The target is 6-carboxytetrahydropterin synthase from the TACK group.

Target sequence: MIRLKVGIKGITFDAAHYTLDGGKCESLHGHTFELEVIVERKIEETTGMVMDFRELKKAIKEVISEYDHKFIIPSRHLIDIELKGPFKTELKPIPYPHATTEYIALSILNELRRKIEGKIQLRLYEGRDSFAEVSSDEQ

Starting minibinder sequence: GTKVFVKDENGNPVPELLAIAARLAFDMAGPNWPESEVRLKSDPARWALQEAFYDEDGDIRITLRRLN

The two are predicted to dock like this:
């Protein structure tokens, strides 16, 4: 029984996040994140495909639309703070202890798993030369 | 990445979560950041962003002024 991989790369979104370095707030003001997604599953006998690329691209874009142009924050931080002012940027809370590239990637992966069957590998680039990689098998 | 340094008007460090709140308010308000207030829900103190700028290294410096 043959399992093959298909993937899409070069899908981007813009978001801000912050991290803690030695307990101090380290701010990454904003990034263009770039996403690569690979799906592995059994070939569908009637089509000879792992899945339709249009379907894959649509699922990815639906998920990242919730992160695009957002300030990504751990939900735990949001529960204890109060902000007042004329704000133009919306927050995207994630259910992880930090809003690092690794946890943002994991958050996206878990949302994609609800839309796409199979083993999913996801790589999230922060800039041109740095990335975090997560997969469904590592959970 | 860009670091954020937050202090009160006397130069004292602030709790980490308050520093996070100050940074969020600065970013989310854009040029209107002087109108922003922050607080921790467990603490009656309310704070305004008195000063906020990028330093020579490109890091963000924020000074909080106690309002009450």

All structures and binding effects described here are computed predictions rather than measurements.

## Candidate 1: D27V/Q50E

Binder D27, in the first helix, lies against target F71, while Q50 makes no lasting contact. The candidate scores above the starting design and becomes the reference, the best design so far. V27 keeps the F71 contact, and a nonpolar side chain probably suits that aromatic ring better than a carboxylate, although E50 may also contribute.

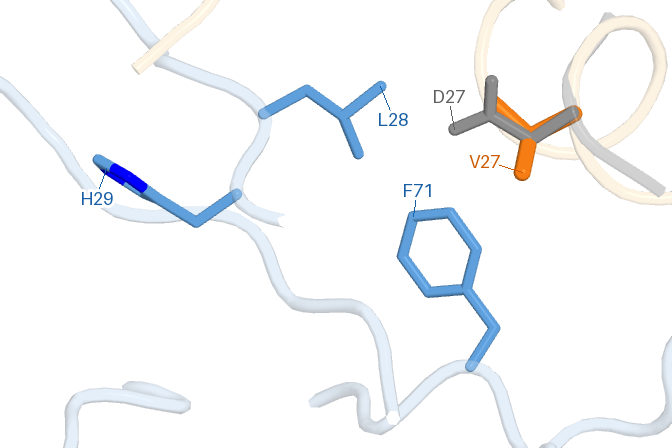
D27V near target L28, H29 and F71, with the old side chain gray, the new one orange and target residues blue. Dashes in these pictures mark polar contacts in a single prediction; the discussion ignores those that don't recur across predictions.

## Candidate 2: R23L/A29S/S36A

Binder R23 rests on target Y18 and forms a salt bridge with target E26. A29 touches target F87, and S36 only grazes the target. Predicted affinity is much higher, and this becomes the reference. L23 gives up the salt bridge but contacts target Y18 and L28, plausibly extending the hydrophobic interface. S29 and A36 make only marginal contacts, though their share is unknown.

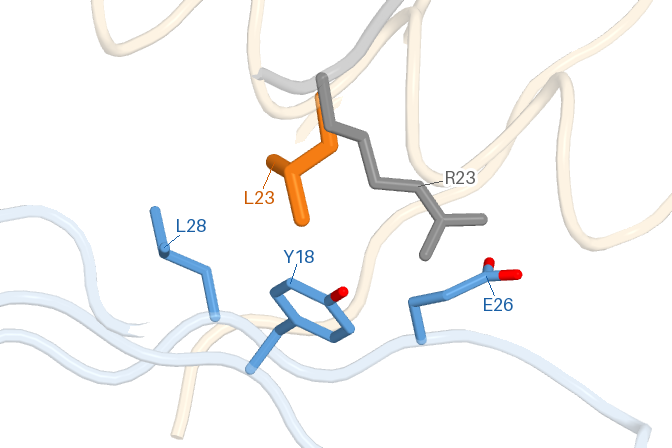
R23L beside target Y18, E26 and L28.

## Candidate 3: G1M/T2W/A21V/V38F

Binder G1 skims target L28 and H29, and T2 pairs its backbone with target L28. A21 and V38 contact target I81 and L83, respectively. Computed binding goes down sharply. M1 reaches target H29, but backbone hydrogen bonding is lost at binder positions 2 and 4. The added bulk may disturb the strand pairing.

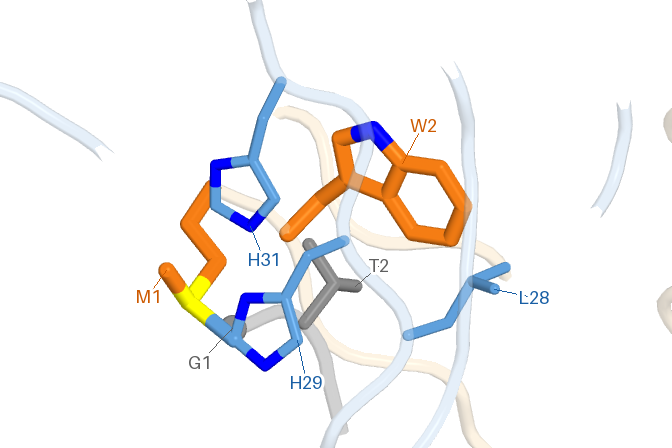
T2W and G1M with target L28, H29 and H31.

## Candidate 4: E16K/A21L

Binder E16 touches target L20 near the like-charged target E26, and A21 sits against target I81. The result is a large predicted loss. K16 hydrogen-bonds to the backbone of target G23, and L21 reaches target L83 as well as I81. However, binder L17 loses target D80 and binder I20 loses target H77, suggesting that the helix is displaced.

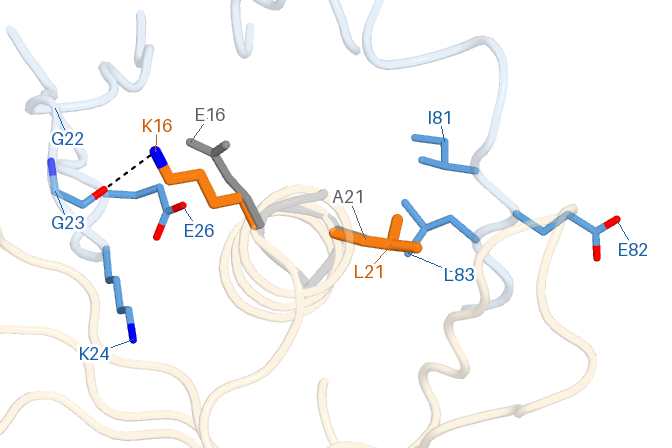
E16K and A21L among target G23, E26, I81 and L83.

## Candidate 5: G1S/A21Y/A25W/I60M

In the reference, binder A21 meets target I81 and I60 meets target L28, while G1 and A25 make only glancing contacts. This candidate scores far below it, and no reliable complex is predicted. Two aromatic rings replacing alanines on the helix's binding face may simply not fit.

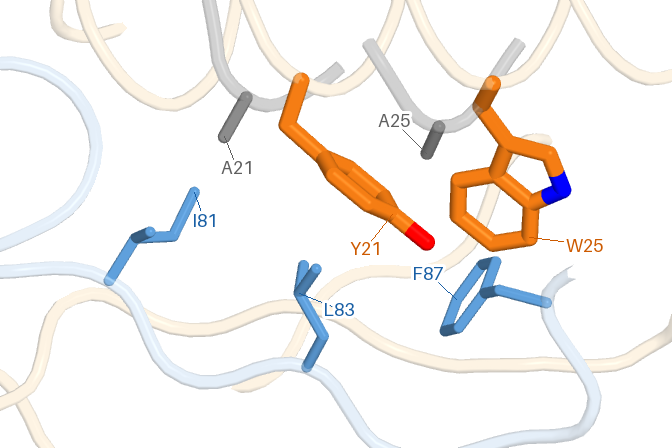
A21Y and A25W with target I81, L83 and F87.

## Candidate 6: T2I/M28E/N32Q/E35Q

Binder M28 lies across target F87, T89 and L91. N32 and E35 touch target P86, and T2 pairs with the target's backbone. The candidate is inferior by the score. I2, Q32 and Q35 preserve their contacts, whereas E28 loses target T89. Placing a charge against phenylalanine and leucine is the likeliest cost.

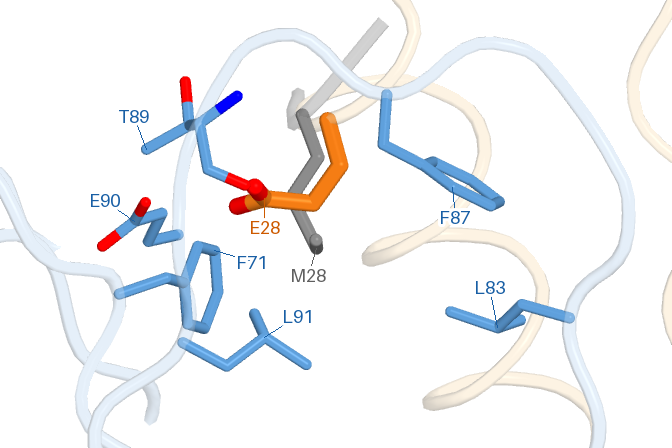
M28E near target F87, T89 and L91.

## Candidate 7: T2V/A36D

Binder T2 hydrogen-bonds through its backbone to target L28, and loop residue A36 brushes target K84, G85 and F87. Predicted affinity is lower. V2 retains the bond and D36 remains peripheral, while binder K41 loses packing against target I79 and I81. The contacts give no clear cause.

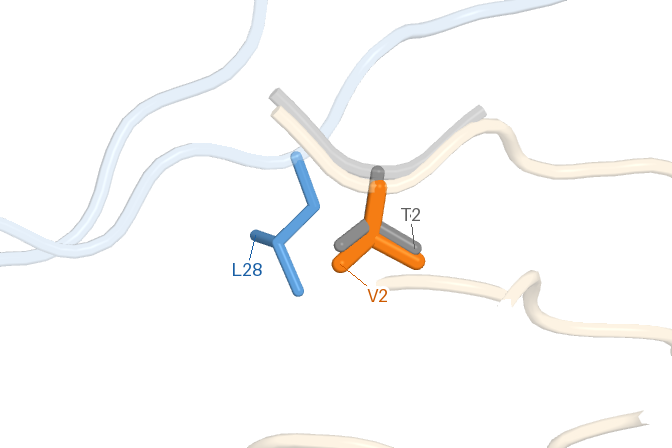
T2V beside target L28.

## Candidate 8: G1S/A19S/I20V/Y54M

Binder I20 nestles against target Y18, E26 and H77, whereas G1, A19 and Y54 have little or no contact. The predicted loss is large, and the binder cannot be placed with confidence. Shortening I20 may leave a gap, but the other replacements could also matter, perhaps through the binder's own fold.

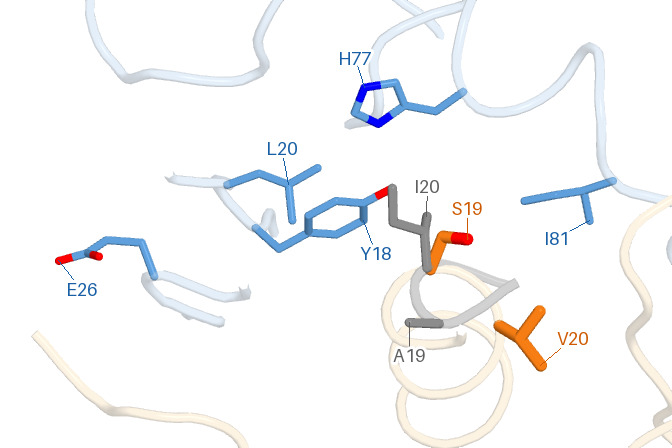
I20V and A19S near target Y18, E26 and H77.

## Candidate 9: N32P/A36G

Both positions lie in a binder loop, where N32 touches target P86 and A36 lightly meets target K84, G85 and F87. Computed binding goes down. P32 has no persistent contact, and G36 only grazes target K84. Proline restricts the backbone and glycine loosens it, so either could reshape the loop.

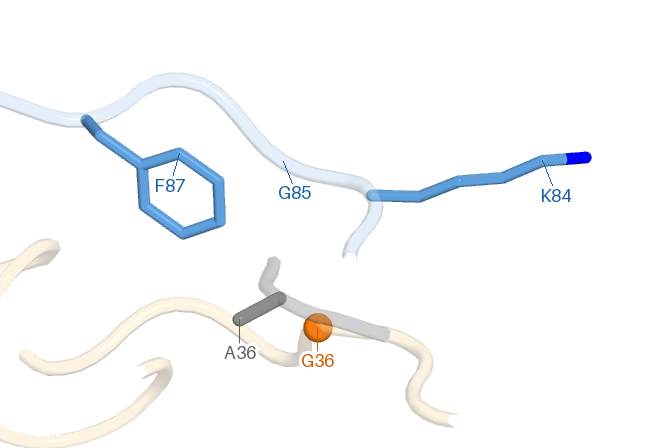
A36G with target K84, G85 and F87.

## Candidate 10: I20A/L23F/R39K/L40K

Binder I20 and L23 share target Y18, R39 forms a salt bridge with target E82, and L40 is at the margin. The candidate scores well below the reference. A20 loses target E26 and H77, K39 loses the salt bridge, and K40 stays marginal. F23 adds target F71, but binder V4 loses its backbone bond to target E26. Poorer helix packing is a plausible cause.

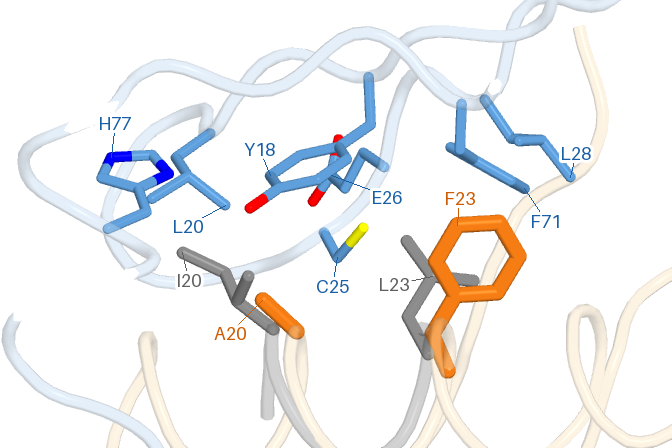
L23F and I20A near target Y18, E26, L28, F71 and H77.

## Candidate 11: I20K/A36D

Binder I20 contacts target Y18, E26 and H77, while A36 sits at the interface's edge. Predicted affinity is much lower. K20 keeps those neighbors and even forms a salt bridge with target E26. Candidate 7 also carries A36D and falls less far, which points toward I20K. The site seems to prefer a branched hydrocarbon to an ion pair.

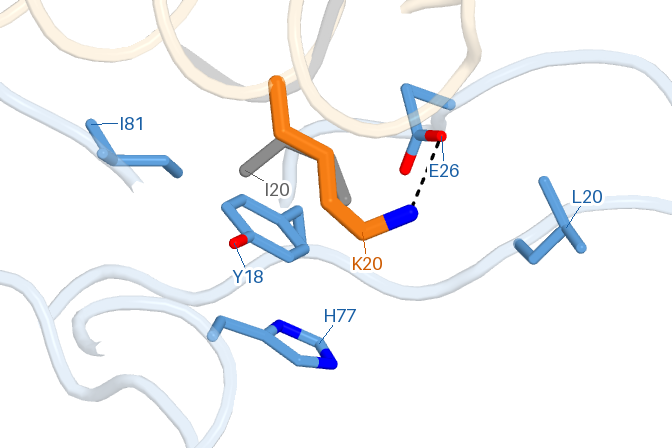
I20K among target Y18, E26 and H77.

## Candidate 12: E16K/R39I

Binder E16 rests on target L20, and R39 holds target E82 through both backbone and salt bridge. The outcome is a predicted loss. K16 still touches target L20, and I39 keeps the backbone bond without the ion pair. Removing the like-charge pairing of binder E16 with target E26 brings no net benefit here, and either replacement could be responsible.

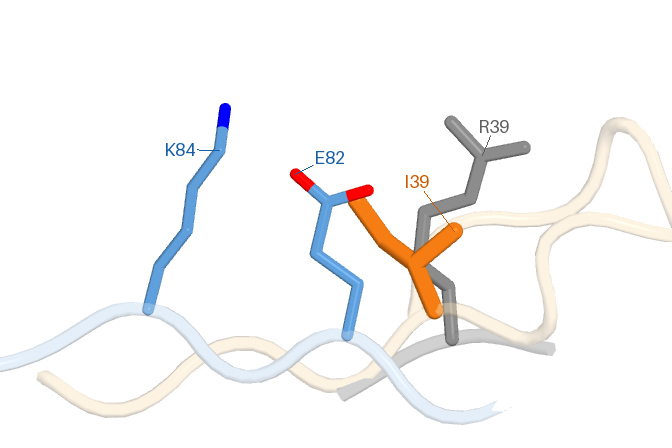
R39I beside target E82 and K84.

## Candidate 13: V27L/A36S

Binder V27 contacts target L28 and F71, and A36, here returned to its original serine, has only light contacts. The candidate scores below the reference. L27 keeps both partners, but binder L23 loses target L28 and binder L24 loses target F71. The longer side chain may crowd its helix neighbors.

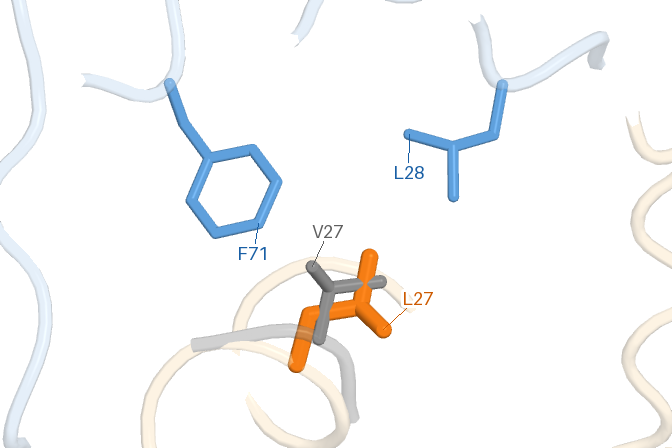
V27L against target L28 and F71.

## Candidate 14: V27T/A36R/E37L

Binder V27 sits on target L28 and F71, A36 is peripheral, and E37 pairs with and leans on target K84. Computed binding goes down. T27 and L37 keep these contacts, and R36 merely grazes target K84, but binder N32 and E35 lose target P86. A shifted loop or threonine's hydroxyl in a nonpolar site could explain the decline.

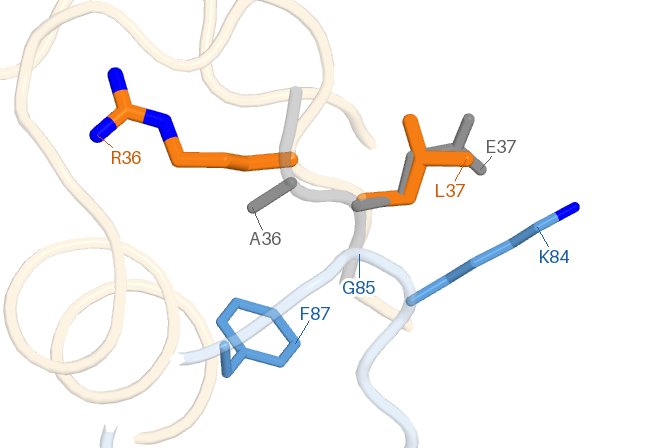
E37L and A36R with target K84, G85 and F87.

## Candidate 15: A25V/V27L/M28A/R39K

Binder A25 skims target F87, V27 meets target L28 and F71, M28 covers target F87, T89 and L91, and R39 binds target E82. The candidate is far inferior by the score. V25 gains packing on target L83 and F87, but A28 no longer packs against target T89 or L91, probably leaving that surface poorly filled. Binder L23 again loses target L28, and K39 lacks the salt bridge.

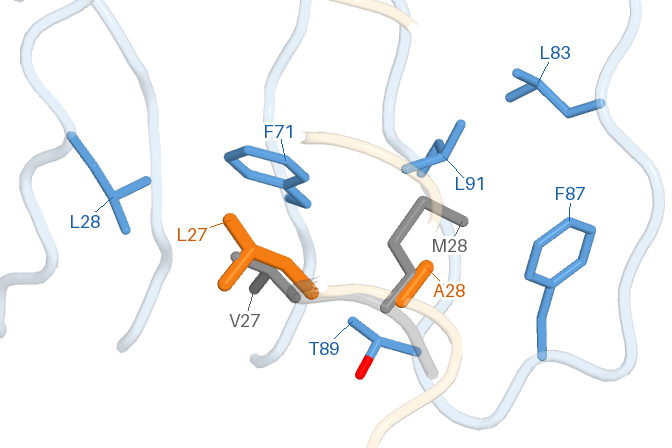
M28A and V27L near target L28, F71, F87, T89 and L91.

## Candidate 16: N32S/R39H/L40I

Binder N32 touches target P86, R39 is salt-bridged to target E82, and L40 brushes target D80 and I81. Predicted affinity is essentially unchanged, so the reference stays. S32 makes less contact, H39 keeps only the backbone bond, and I40 settles against target I81. The salt bridge appears dispensable, or else the new packing offsets its loss.

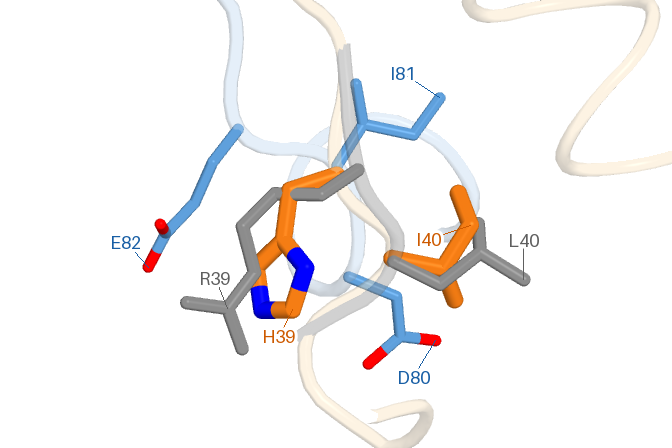
R39H and L40I with target D80, I81 and E82.

## Candidate 17: P31D/P34E/E37S/A45V

Binder P31 touches target K88 and E37 lies against target K84, while P34 and A45 have no stable contact. There is a predicted gain, and this becomes the reference. D31 only grazes target K88, S37 keeps the backbone bond to target K84, and E34 and V45 make no steady contact. Binder R46 gains a salt bridge to target E82, which may help, but no single replacement can be credited.

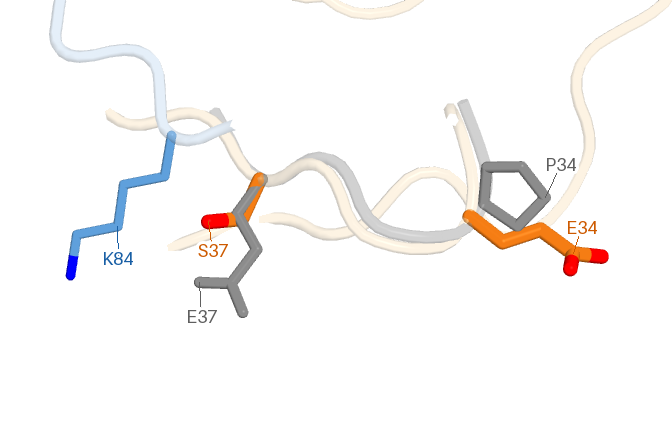
E37S and P34E with target K84.

## Candidate 18: K3R/L23F

Binder K3 lightly touches target C25, E26 and S27, and L23 contacts target Y18 and L28. Computed binding drops steeply. R3 remains marginal, while F23 adds target F71 and binder V27 loses target L28. Together with candidate 10, this suggests that the ring is too bulky here.

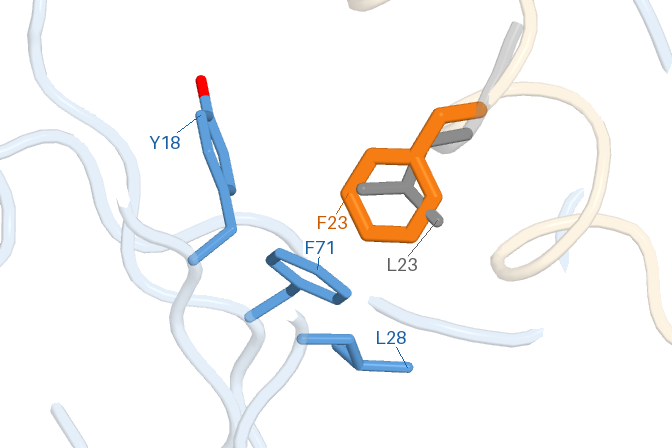
L23F among target Y18, L28 and F71.

## Candidate 19: A21S/L24W

Binder A21 contacts target I81, and L24 contacts target F71 and L83. The candidate scores below the reference. S21 keeps its contact, while W24 hydrogen-bonds to target Y18 and spreads across a broad, largely hydrophobic patch. Yet binder E16 loses target L20 and binder M28 loses target T89. Tryptophan may shift the helix, or serine may be too polar for its site.

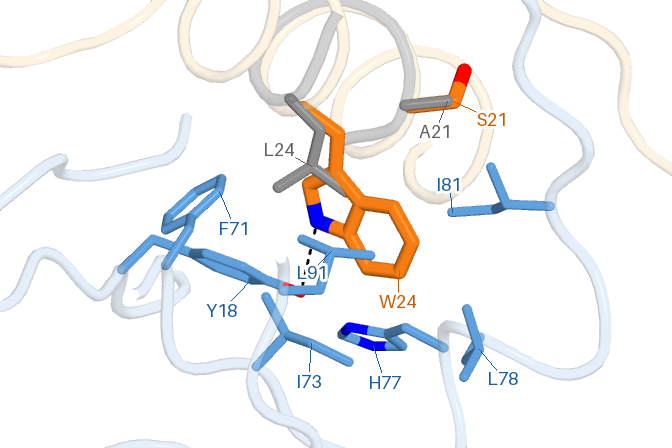
L24W and A21S near target Y18, F71, I73, H77 and I81.

## The resulting design

Candidate 17 is the best overall, combining R23L/D27V/A29S/P31D/P34E/S36A/E37S/A45V/Q50E. It scores far above the start, and its interface is predicted with confidence.

Final sequence: GTKVFVKDENGNPVPELLAIAALLAFVMSGDNWEEASVRLKSDPVRWALEEAFYDEDGDIRITLRRLN

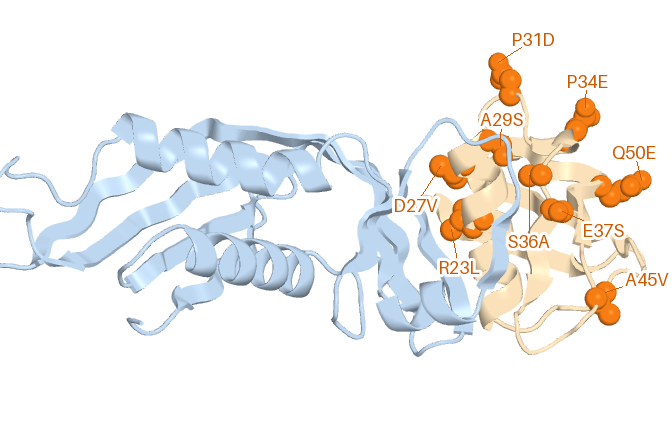
The final complex, with the target pale blue, the binder pale orange and side chains that differ from the start as orange spheres.

## What the target wants

The predictions favor a closely fitted aliphatic face on the binder's first helix. I20 meets target Y18 and H77, L23 meets target Y18 and L28, and V27 meets target L28 and F71. L24 rests on target F71 and L83, and the long M28 spans target F87, T89 and L91. L17 and the small A21 lie against target I81.

Backbone pairing supports this face, joining binder positions 2 and 4 to target L28 and E26, and positions 37, 39 and 41 to target K84, E82 and D80. Side-chain requirements appear looser at 37 and 39, while alanine is favored at loop position 36.

Although replacements were always tested in groups, the predictions argue against enlarging binder positions 21, 23, 24 or 27, shortening 20 or 28, and placing charges on the hydrophobic face. They favor a good fit over extra contacts or salt bridges that come at its expense.